# Editing a nanobody against a predicted Clostridium ribosomal protein

The target is a predicted ribosomal protein from Clostridium, or possibly one domain of it. The nanobody's site spans two helical stretches and nearby strands and loops, a surface mixing aromatic, aliphatic and charged side chains.

Target sequence: MKNKFLGFIGLIKRAGKLLEGYNICEEKIKKNKVYFIVMCHDISENTWNKFLNYSNKYKIPIAKLSYSKEELGNAIGTKEIKVVGVADKNMGKKLYDLWQKEEKL

Starting nanobody: EVQLVESGGGVVQPGRSLRLSCAASGFTLSLNFISWVRQAPGKGLEWIGDIYLAGVTNYNPSLKSLVTISRDDSTNTLYLQMNSLRAEDTAIYYCAKEDVPFGPGFDLWGKGTLVTVSS

Backbone model:
């Protein structure tokens, strides 16, 4: 993977710190056990608004990426995925910093 | 470069209103938790409030009735509206980028803008 952002998501999964899917991300954000949540470009408005409310309530950053569910899934060895979260503070910060740099492009 | 620059401070009479601005460059304000914080002479820092996605604001309960935080995403600019100013509102006013949830504080500060409330 040549993309630093998607490559780092893969690393987070290999480290056992990636939360994969809507249900686990929703559960963990309510317990303050997630540090950054990212969603694919084609995420539904309802899902986005749900996590937006959680983001503001629990002060956890979220992002809607420019990557499709298939591109995000490929980064972690699955066919597709719509929502992932980072369960480690330091890895969450690094992924967040990478995303902020990419957003400026 | 990444920076925050406050403006709009000055000398105002008690009872008047003032709107401060905070211009961000090098990053997108709406993607971050951004706060207004003030420091009166000889005092510690006092958190005023913050703003995040969809313009959702949180305020220091003691200041909630006196201030309004807003943001213009098209100009990447944050505002603090202050009403019914009193002498005790004399302070240096800062905008600051929160490091939450990664750390307990702020990882970027502006230089501040001085507000003096005086007859």
């Amino acid at each position: 993977m040549k993309n630093k952002f998607l490559g780092f998501i893969g690393l987070i999964k290999r480290a056992g710190k990636l939360l994969e899917g809507y249900n686990i991300c929703e559960e963990k954000i309510k317990k303050n056990k997630v540090y950054f949540i990212v969603m694919c470009h084609d995420i539904s408005e309802n899902t986005w608004n749900k996590f937006l409310n959680y983001s503001n309530k629990y002060k956890i950053p979220i992002a809607k990426l420019s990557y499709s569910k298939e591109e995000l899934g490929n980064a972690i060895g699955t066919k597709e995925i719509k929502v992932v979260g980072v369960a480690d503070k330091n890895m969450g910060k690094k992924l967040y910093d990478l995303w902020q740099k990419e957003e400026k492009l | 470069e990444v920076q925050l620059v406050e403006s709009g401070g000055g000398v105002v009479q008690p009872g008047r209103s003032l709107r401060l601005s905070c211009a961000a460059s090098g990053f997108t304000l709406s993607l971050n938790f951004i706060s207004w914080v003030r420091q009166a002479p000889g005092k510690g820092l006092e958190w005023i409030g913050d703003i995040y996605l969809a313009g959702v604001t949180n305020y220091n309960p003691s200041l909630k009735s006196l201030v309004t935080i807003s943001r213009d995403d098209s100009t990447n600019t944050l505002y603090l509206q202050m009403n019914s100013l009193r002498a005790e509102d004399t302070a240096i006013y800062y905008c600051a980028k929160e490091d939450v949830p990664f750390g307990p504080g702020f990882d970027l500060w502006g230089k501040g803008t001085l507000v003096t409330v005086s007859s």

Every structure and effect described here rests on a computer prediction of the interface, not on measurement. Each design is made from, and compared with, the best one so far, called the template. Residues are numbered sequentially along each chain, not by an antibody scheme, and all edits fall in the binder's loops CDR1, CDR2 and CDR3.

## Where CDR3 and CDR1 meet the target

If F102R is introduced, the predicted verdict for binding is severe impairment. In the template, Phe102 of CDR3 nestles among target Tyr35, Pro61, Gly92, Lys93 and Tyr96. With arginine there, the binder can no longer be placed reliably. A flexible, charged side chain is probably a poor substitute for a flat, nonpolar ring in these surroundings.

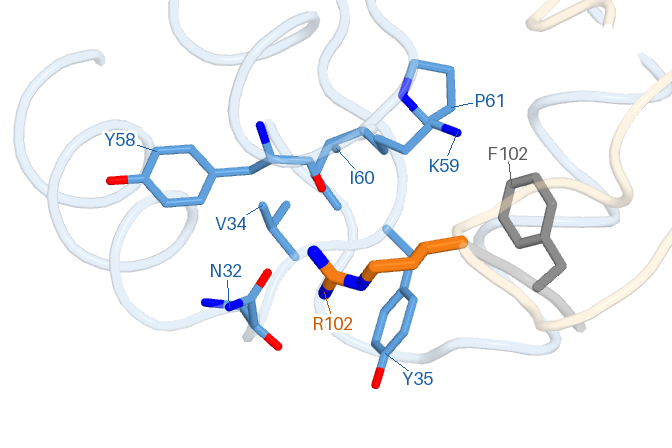
F102R is overlaid on the template's pose, with the old side chain gray, the new one orange, and target residues including Tyr35, Lys59 and Pro61 blue. Throughout, dashed lines are the polar contacts of just the one model drawn; a bond that most other predictions lack is treated as absent in the text.

E98Q leaves predicted binding to the target essentially unchanged. Glu98 of CDR3 forms a salt bridge with target Lys59, whereas the neutral glutamine finds no lasting partner, and binder Val100 also slips off that lysine. The bridge seems dispensable, perhaps because binder Asp50 also pairs with the same lysine. The template keeps Glu98.

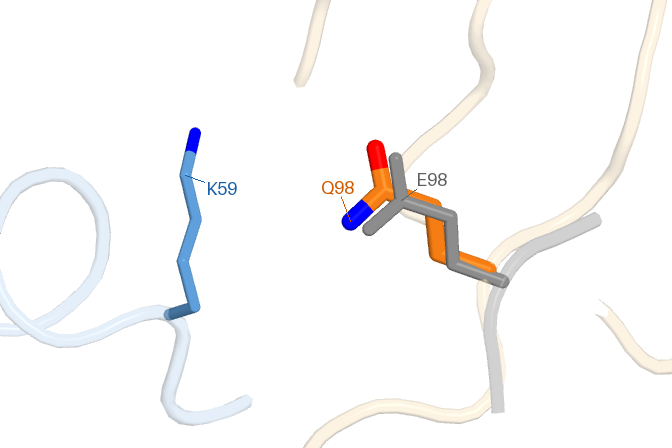
E98Q is shown beside target Lys59.

According to the structural model, L31I + D99R increases binding to the target. In CDR1, Leu31 rests on target Trp99 and Glu103 and hydrogen-bonds through its backbone to Tyr96. Isoleucine gives up that bond but extends the packing to target Gln100. In CDR3, Arg99 forfeits the aspartate's salt bridge to target Lys93 and gains no stable contact, while binder Gly26 loses its backbone hydrogen bond to target Lys104. A better fit at position 31 is plausible, but the two effects cannot be separated. Both edits enter the template.

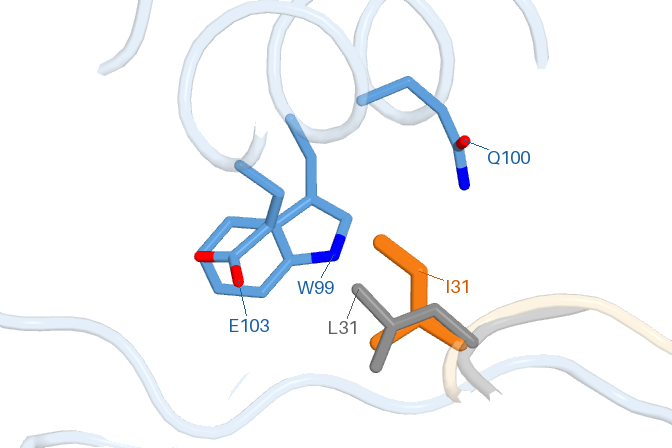
L31I is shown with target Trp99, Gln100 and Glu103.

## The CDR2 patch and the edge of CDR1

With L53F, the expected result is a large loss of binding. Leu53 of CDR2 fits a hydrophobic patch made of target Trp48, Leu52 and Ile62. Phenylalanine leaves the first two and lies against target Pro61 and Ile62. New contacts from binder Ile31 to target Tyr96 and from binder Tyr52 to target Asn56 do not compensate. The patch appears to select for shape as well as hydrophobicity, and Leu53 stays.

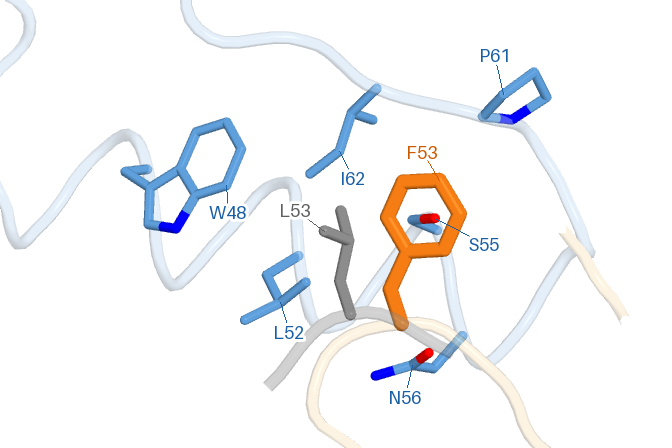
L53F is shown with target residues including Trp48, Leu52, Pro61 and Ile62.

V56I makes no clear difference to computed binding. Val56 of CDR2 touches target Asn56, and isoleucine, one carbon larger, also reaches target Leu52. There seems to be room here, but an added contact need not bring a benefit. The edit is not kept.

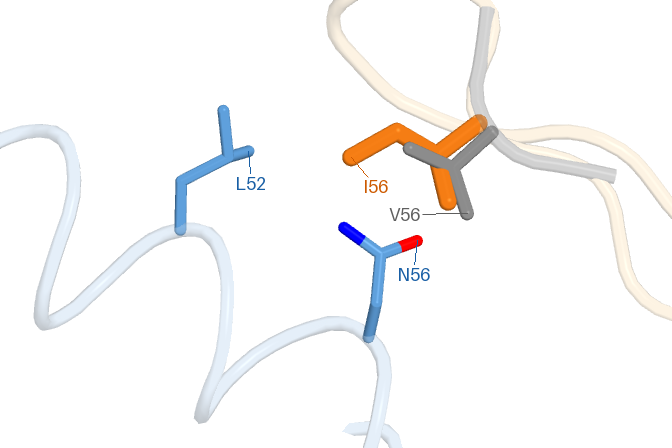
V56I is shown with target Leu52 and Asn56.

In the structural model, F27M leaves binding about where it is. Neither phenylalanine nor methionine at this CDR1 position engages the target consistently, which fits the neutral result. The template retains Phe27.

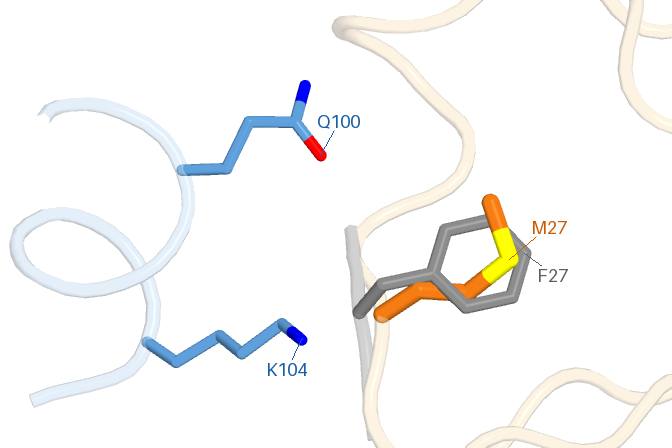
F27M is shown with target Gln100 and Lys104.

## The target's Lys59 loop and the nearby helices

If P101V is introduced, the prediction is a large improvement in binding. Pro101 of CDR3 lies against target Tyr35, Ile60 and Pro61. Valine keeps the first two contacts and adds a backbone-to-backbone hydrogen bond with target Lys59. Proline has no amide hydrogen and restricts the chain, so replacing it plausibly lets the two backbones pair. Other loops gain contacts too: binder Phe33 reaches target Asn56, and binder Tyr52 meets target Leu52 and hydrogen-bonds to Ser55. This design becomes the template.

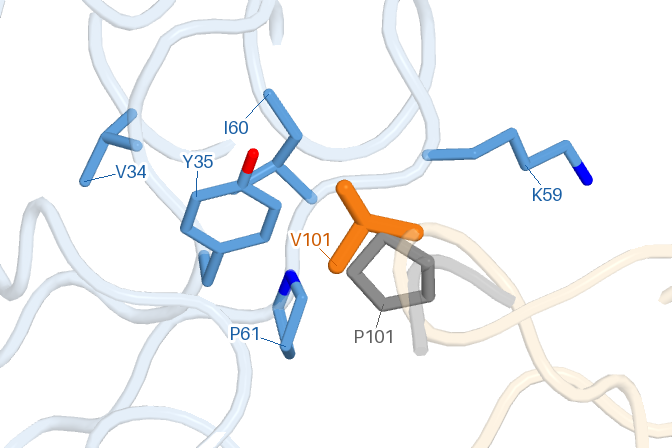
P101V is shown with target Val34, Tyr35, Lys59, Ile60 and Pro61.

I31T + N58T greatly weakens predicted binding. In CDR1, threonine trades the isoleucine's packing against target Trp99, Gln100 and Glu103 for backbone hydrogen bonds to Tyr96 and Gln100. In CDR2, Thr58 fails to keep the asparagine's hydrogen bond to target Asn56. Binder Thr28 also loses its bond to the backbone of target Glu103, and binder Tyr52 leaves target Leu52 and Ser55. Either edit could be responsible, and neither is kept.

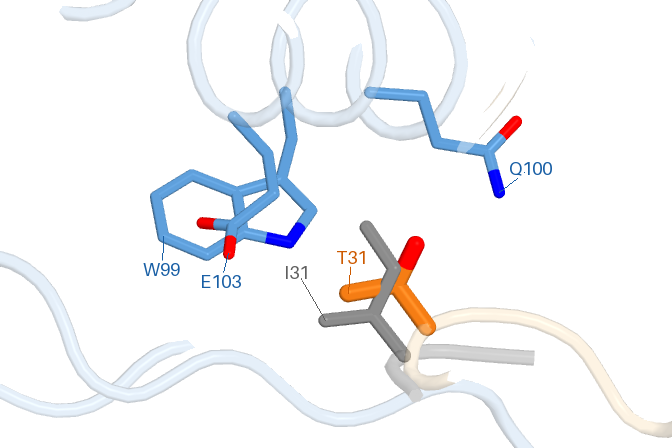
I31T is shown with target Trp99, Gln100 and Glu103.

## The surface around target Tyr35 and Tyr96

According to the structural model, G26A + F102R sharply decreases binding. Gly26 of CDR1 only grazes target Lys104, whereas binder Phe102 is well surrounded. No dependable arrangement of the complex emerges, so new contacts cannot be read. F102R alone does the same to the starting nanobody, making it the likelier cause. The template is unchanged.

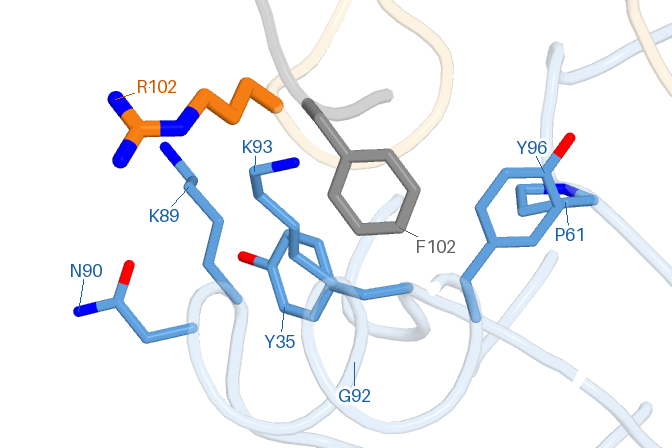
F102R is shown with target residues including Tyr35, Pro61, Lys93 and Tyr96.

If F102Y is introduced, the computed verdict is a major impairment of binding. Tyrosine adds only a hydroxyl, yet the ring leaves target Tyr35, Pro61, Gly92 and Tyr96, keeping Lys93 and hydrogen-bonding to Asp97. Binder Val100 and Val101 shift onto target Pro61, losing their hold on Lys59 and Ile60, backbone bond included. Accommodating the hydroxyl seems to pull CDR3 out of position, and the edit is dropped.

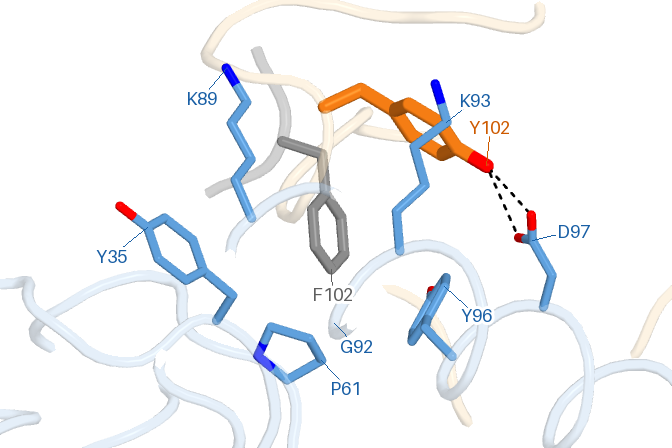
F102Y is shown with target residues including Tyr35, Lys93, Tyr96 and Asp97.

F102I strongly weakens modelled binding. Isoleucine touches only target Lys89 and Lys93, and the neighbouring binder valines again abandon target Lys59 and Ile60 for Pro61, with Val100 also reaching target Tyr96. Being nonpolar is apparently not enough: a branched side chain seems unable to cover the surface that the flat ring spans. Phe102 stays.

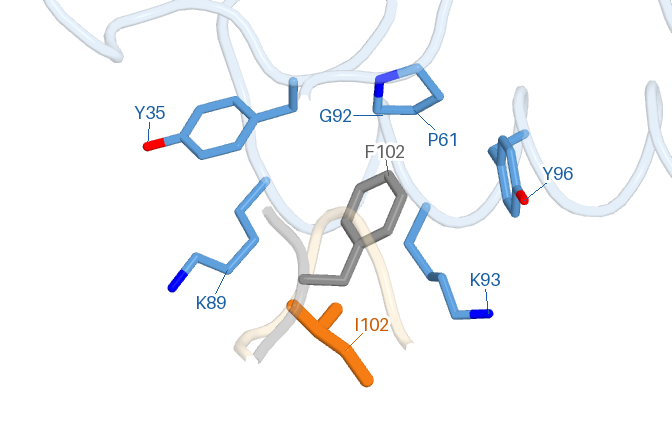
F102I is shown with target residues including Tyr35, Lys89, Lys93 and Tyr96.

## Across the helix faces and the loop between them

The structural model indicates that I31V decreases binding. Valine still meets target Trp99 and Glu103 but no longer reaches Gln100, and binder Thr28 loses its hydrogen bond to the backbone of target Glu103. Because this edit stands alone, it suggests that isoleucine's extra carbon helps seat CDR1 on the helix. The template keeps Ile31.

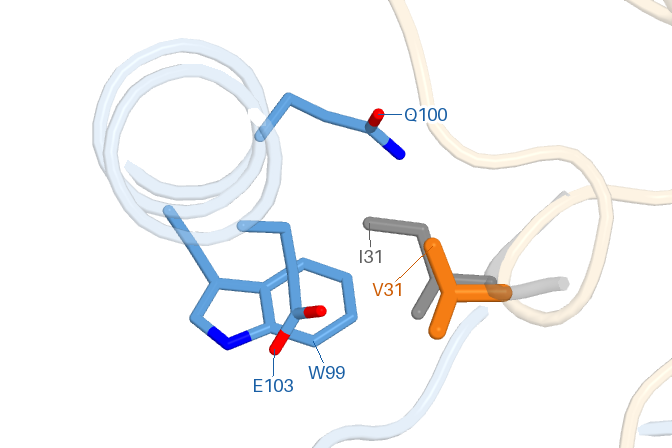
I31V is shown with target Trp99, Gln100 and Glu103.

If A54S + N58Q is introduced, binding is expected to suffer. Both edits are in CDR2, where position 54 merely brushes target Leu52 as either alanine or serine. Binder Asn58 hydrogen-bonds to target Asn56, while the longer glutamine bonds to that residue's backbone instead. Binder Tyr52 also loses its bond to target Ser55. A disturbed polar network may explain the decline, though neither edit is isolated. Both are discarded.

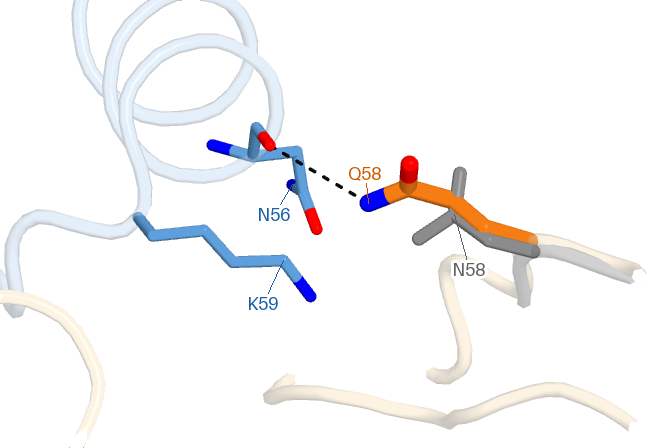
N58Q is shown with target Asn56 and Lys59.

I31L + Y52F weakens predicted binding by a wide margin. Leu31 of CDR1 keeps only target Trp99 among the isoleucine's partners. In CDR2, Tyr52 touches target Leu52 and hydrogen-bonds to Ser55 and the backbone of Ile62. Phenylalanine, lacking the hydroxyl, lies against target Asn56 and Lys59 instead. Binder Thr28, Leu53 and Asn58 lose their respective contacts with target Glu103, Trp48 and Asn56, although binder Ala54 settles on target Leu52. The hydroxyl may anchor CDR2, but the CDR1 edit could also contribute. Neither is carried forward.

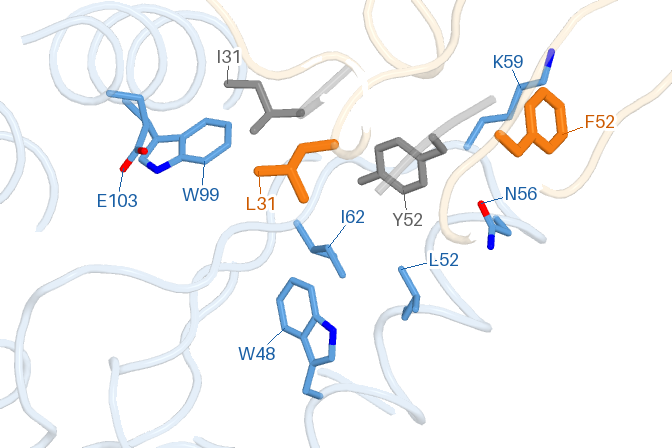
I31L + Y52F is shown with target residues including Leu52, Asn56, Ile62 and Trp99.

According to the structural model, F33Y + L53I greatly decreases binding. Phe33 of CDR1 leans on target Asn56 and Lys59. Tyrosine keeps the lysine contact and hydrogen-bonds to target Asn56 and the backbone of Ser55. Binder Ile53 holds target Trp48 but loses Leu52 and Ile62. Binder Tyr52 trades target Leu52 and Ser55 for packing against Ile62, and binder Val101 leaves target Ile60. The new hydrogen bonds apparently cannot offset this rearrangement, whichever edit drives it, and the template stands.

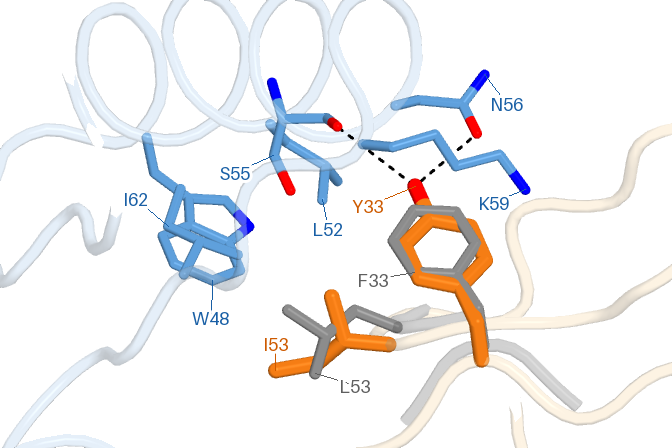
F33Y + L53I is shown with target Trp48, Leu52, Ser55, Asn56, Lys59 and Ile62.

With V100L + F102D, the predicted verdict is much poorer binding. In CDR3, Leu100 extends the valine's contact with target Lys59 to Pro61 and Tyr96. Asp102 forms a salt bridge with target Lys93 but loses the ring's other partners, and binder Val101 gives up target Ile60 and its backbone bond to Lys59. Given the other edits at position 102, removing the ring is the likelier cause. Neither edit is kept.

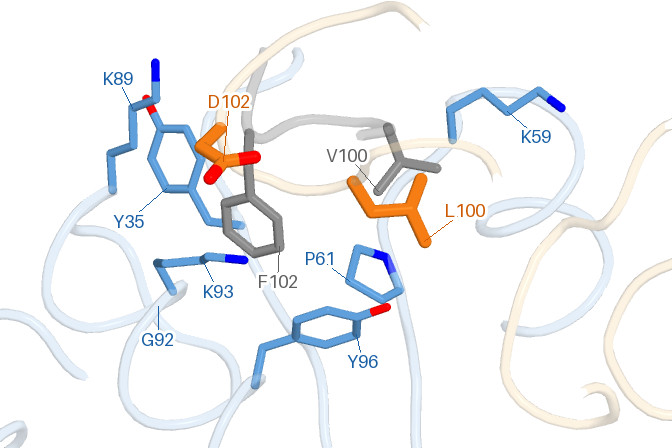
V100L + F102D is shown with target residues including Lys59, Pro61, Lys93 and Tyr96.

I31H + F33K severely weakens computed binding. In the template, these CDR1 residues supply nonpolar packing, Ile31 against target Trp99, Gln100 and Glu103, and Phe33 against target Asn56 and Lys59. The edited binder's position is too uncertain for contacts to explain the result. Lost packing and repulsion between binder Lys33 and target Lys59 are both possible. The edits are dropped.

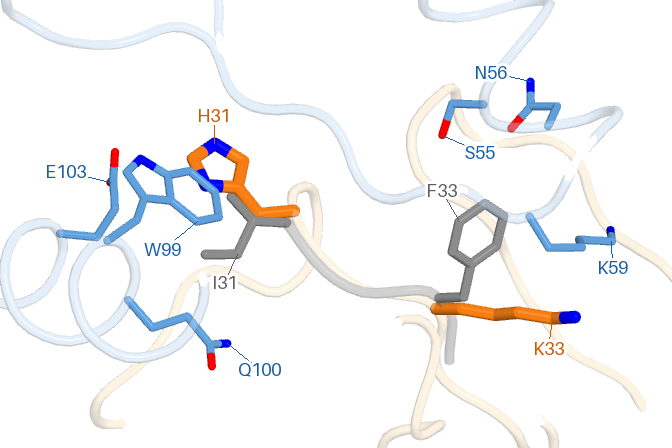
I31H + F33K is shown with target residues including Asn56, Lys59, Trp99 and Glu103.

## The whole interface

The best design overall carries L31I + D99R + P101V. It has a confidently modelled interface and is predicted to bind far better than the starting nanobody.

Final nanobody: EVQLVESGGGVVQPGRSLRLSCAASGFTLSINFISWVRQAPGKGLEWIGDIYLAGVTNYNPSLKSLVTISRDDSTNTLYLQMNSLRAEDTAIYYCAKERVVFGPGFDLWGKGTLVTVSS

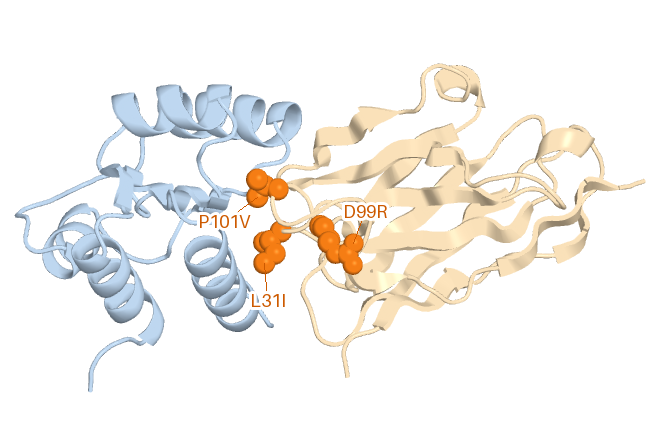
The final complex shows the target in pale blue, the binder in pale orange, and the side chains changed by L31I + D99R + P101V as orange spheres.

In CDR3, the predictions favor phenylalanine at 102, set among target Tyr35, Pro61, Gly92, Lys93 and Tyr96. Every design with a charged, hydroxyl-bearing or aliphatic replacement fares far worse. At 101 they favor valine over proline, probably because its backbone can pair with that of target Lys59.

In CDR2, they favor leucine at 53 against target Trp48, Leu52 and Ile62. They also point to Tyr52 and Asn58 as the binder's hydrogen-bonding partners for target Ser55 and Asn56, though that evidence comes from paired edits. In CDR1, they favor isoleucine at 31, spanning target Trp99, Gln100 and Glu103, and, again from paired edits only, phenylalanine at 33.

Binder positions 27, 56 and 98 tolerate the conservative edits tried, and the salt bridges from 98 and 99 appear dispensable. What the predictions discourage is shortening the side chain at 31, putting a bulky ring at 53, or trading well-fitted nonpolar packing for a new hydrogen bond or salt bridge.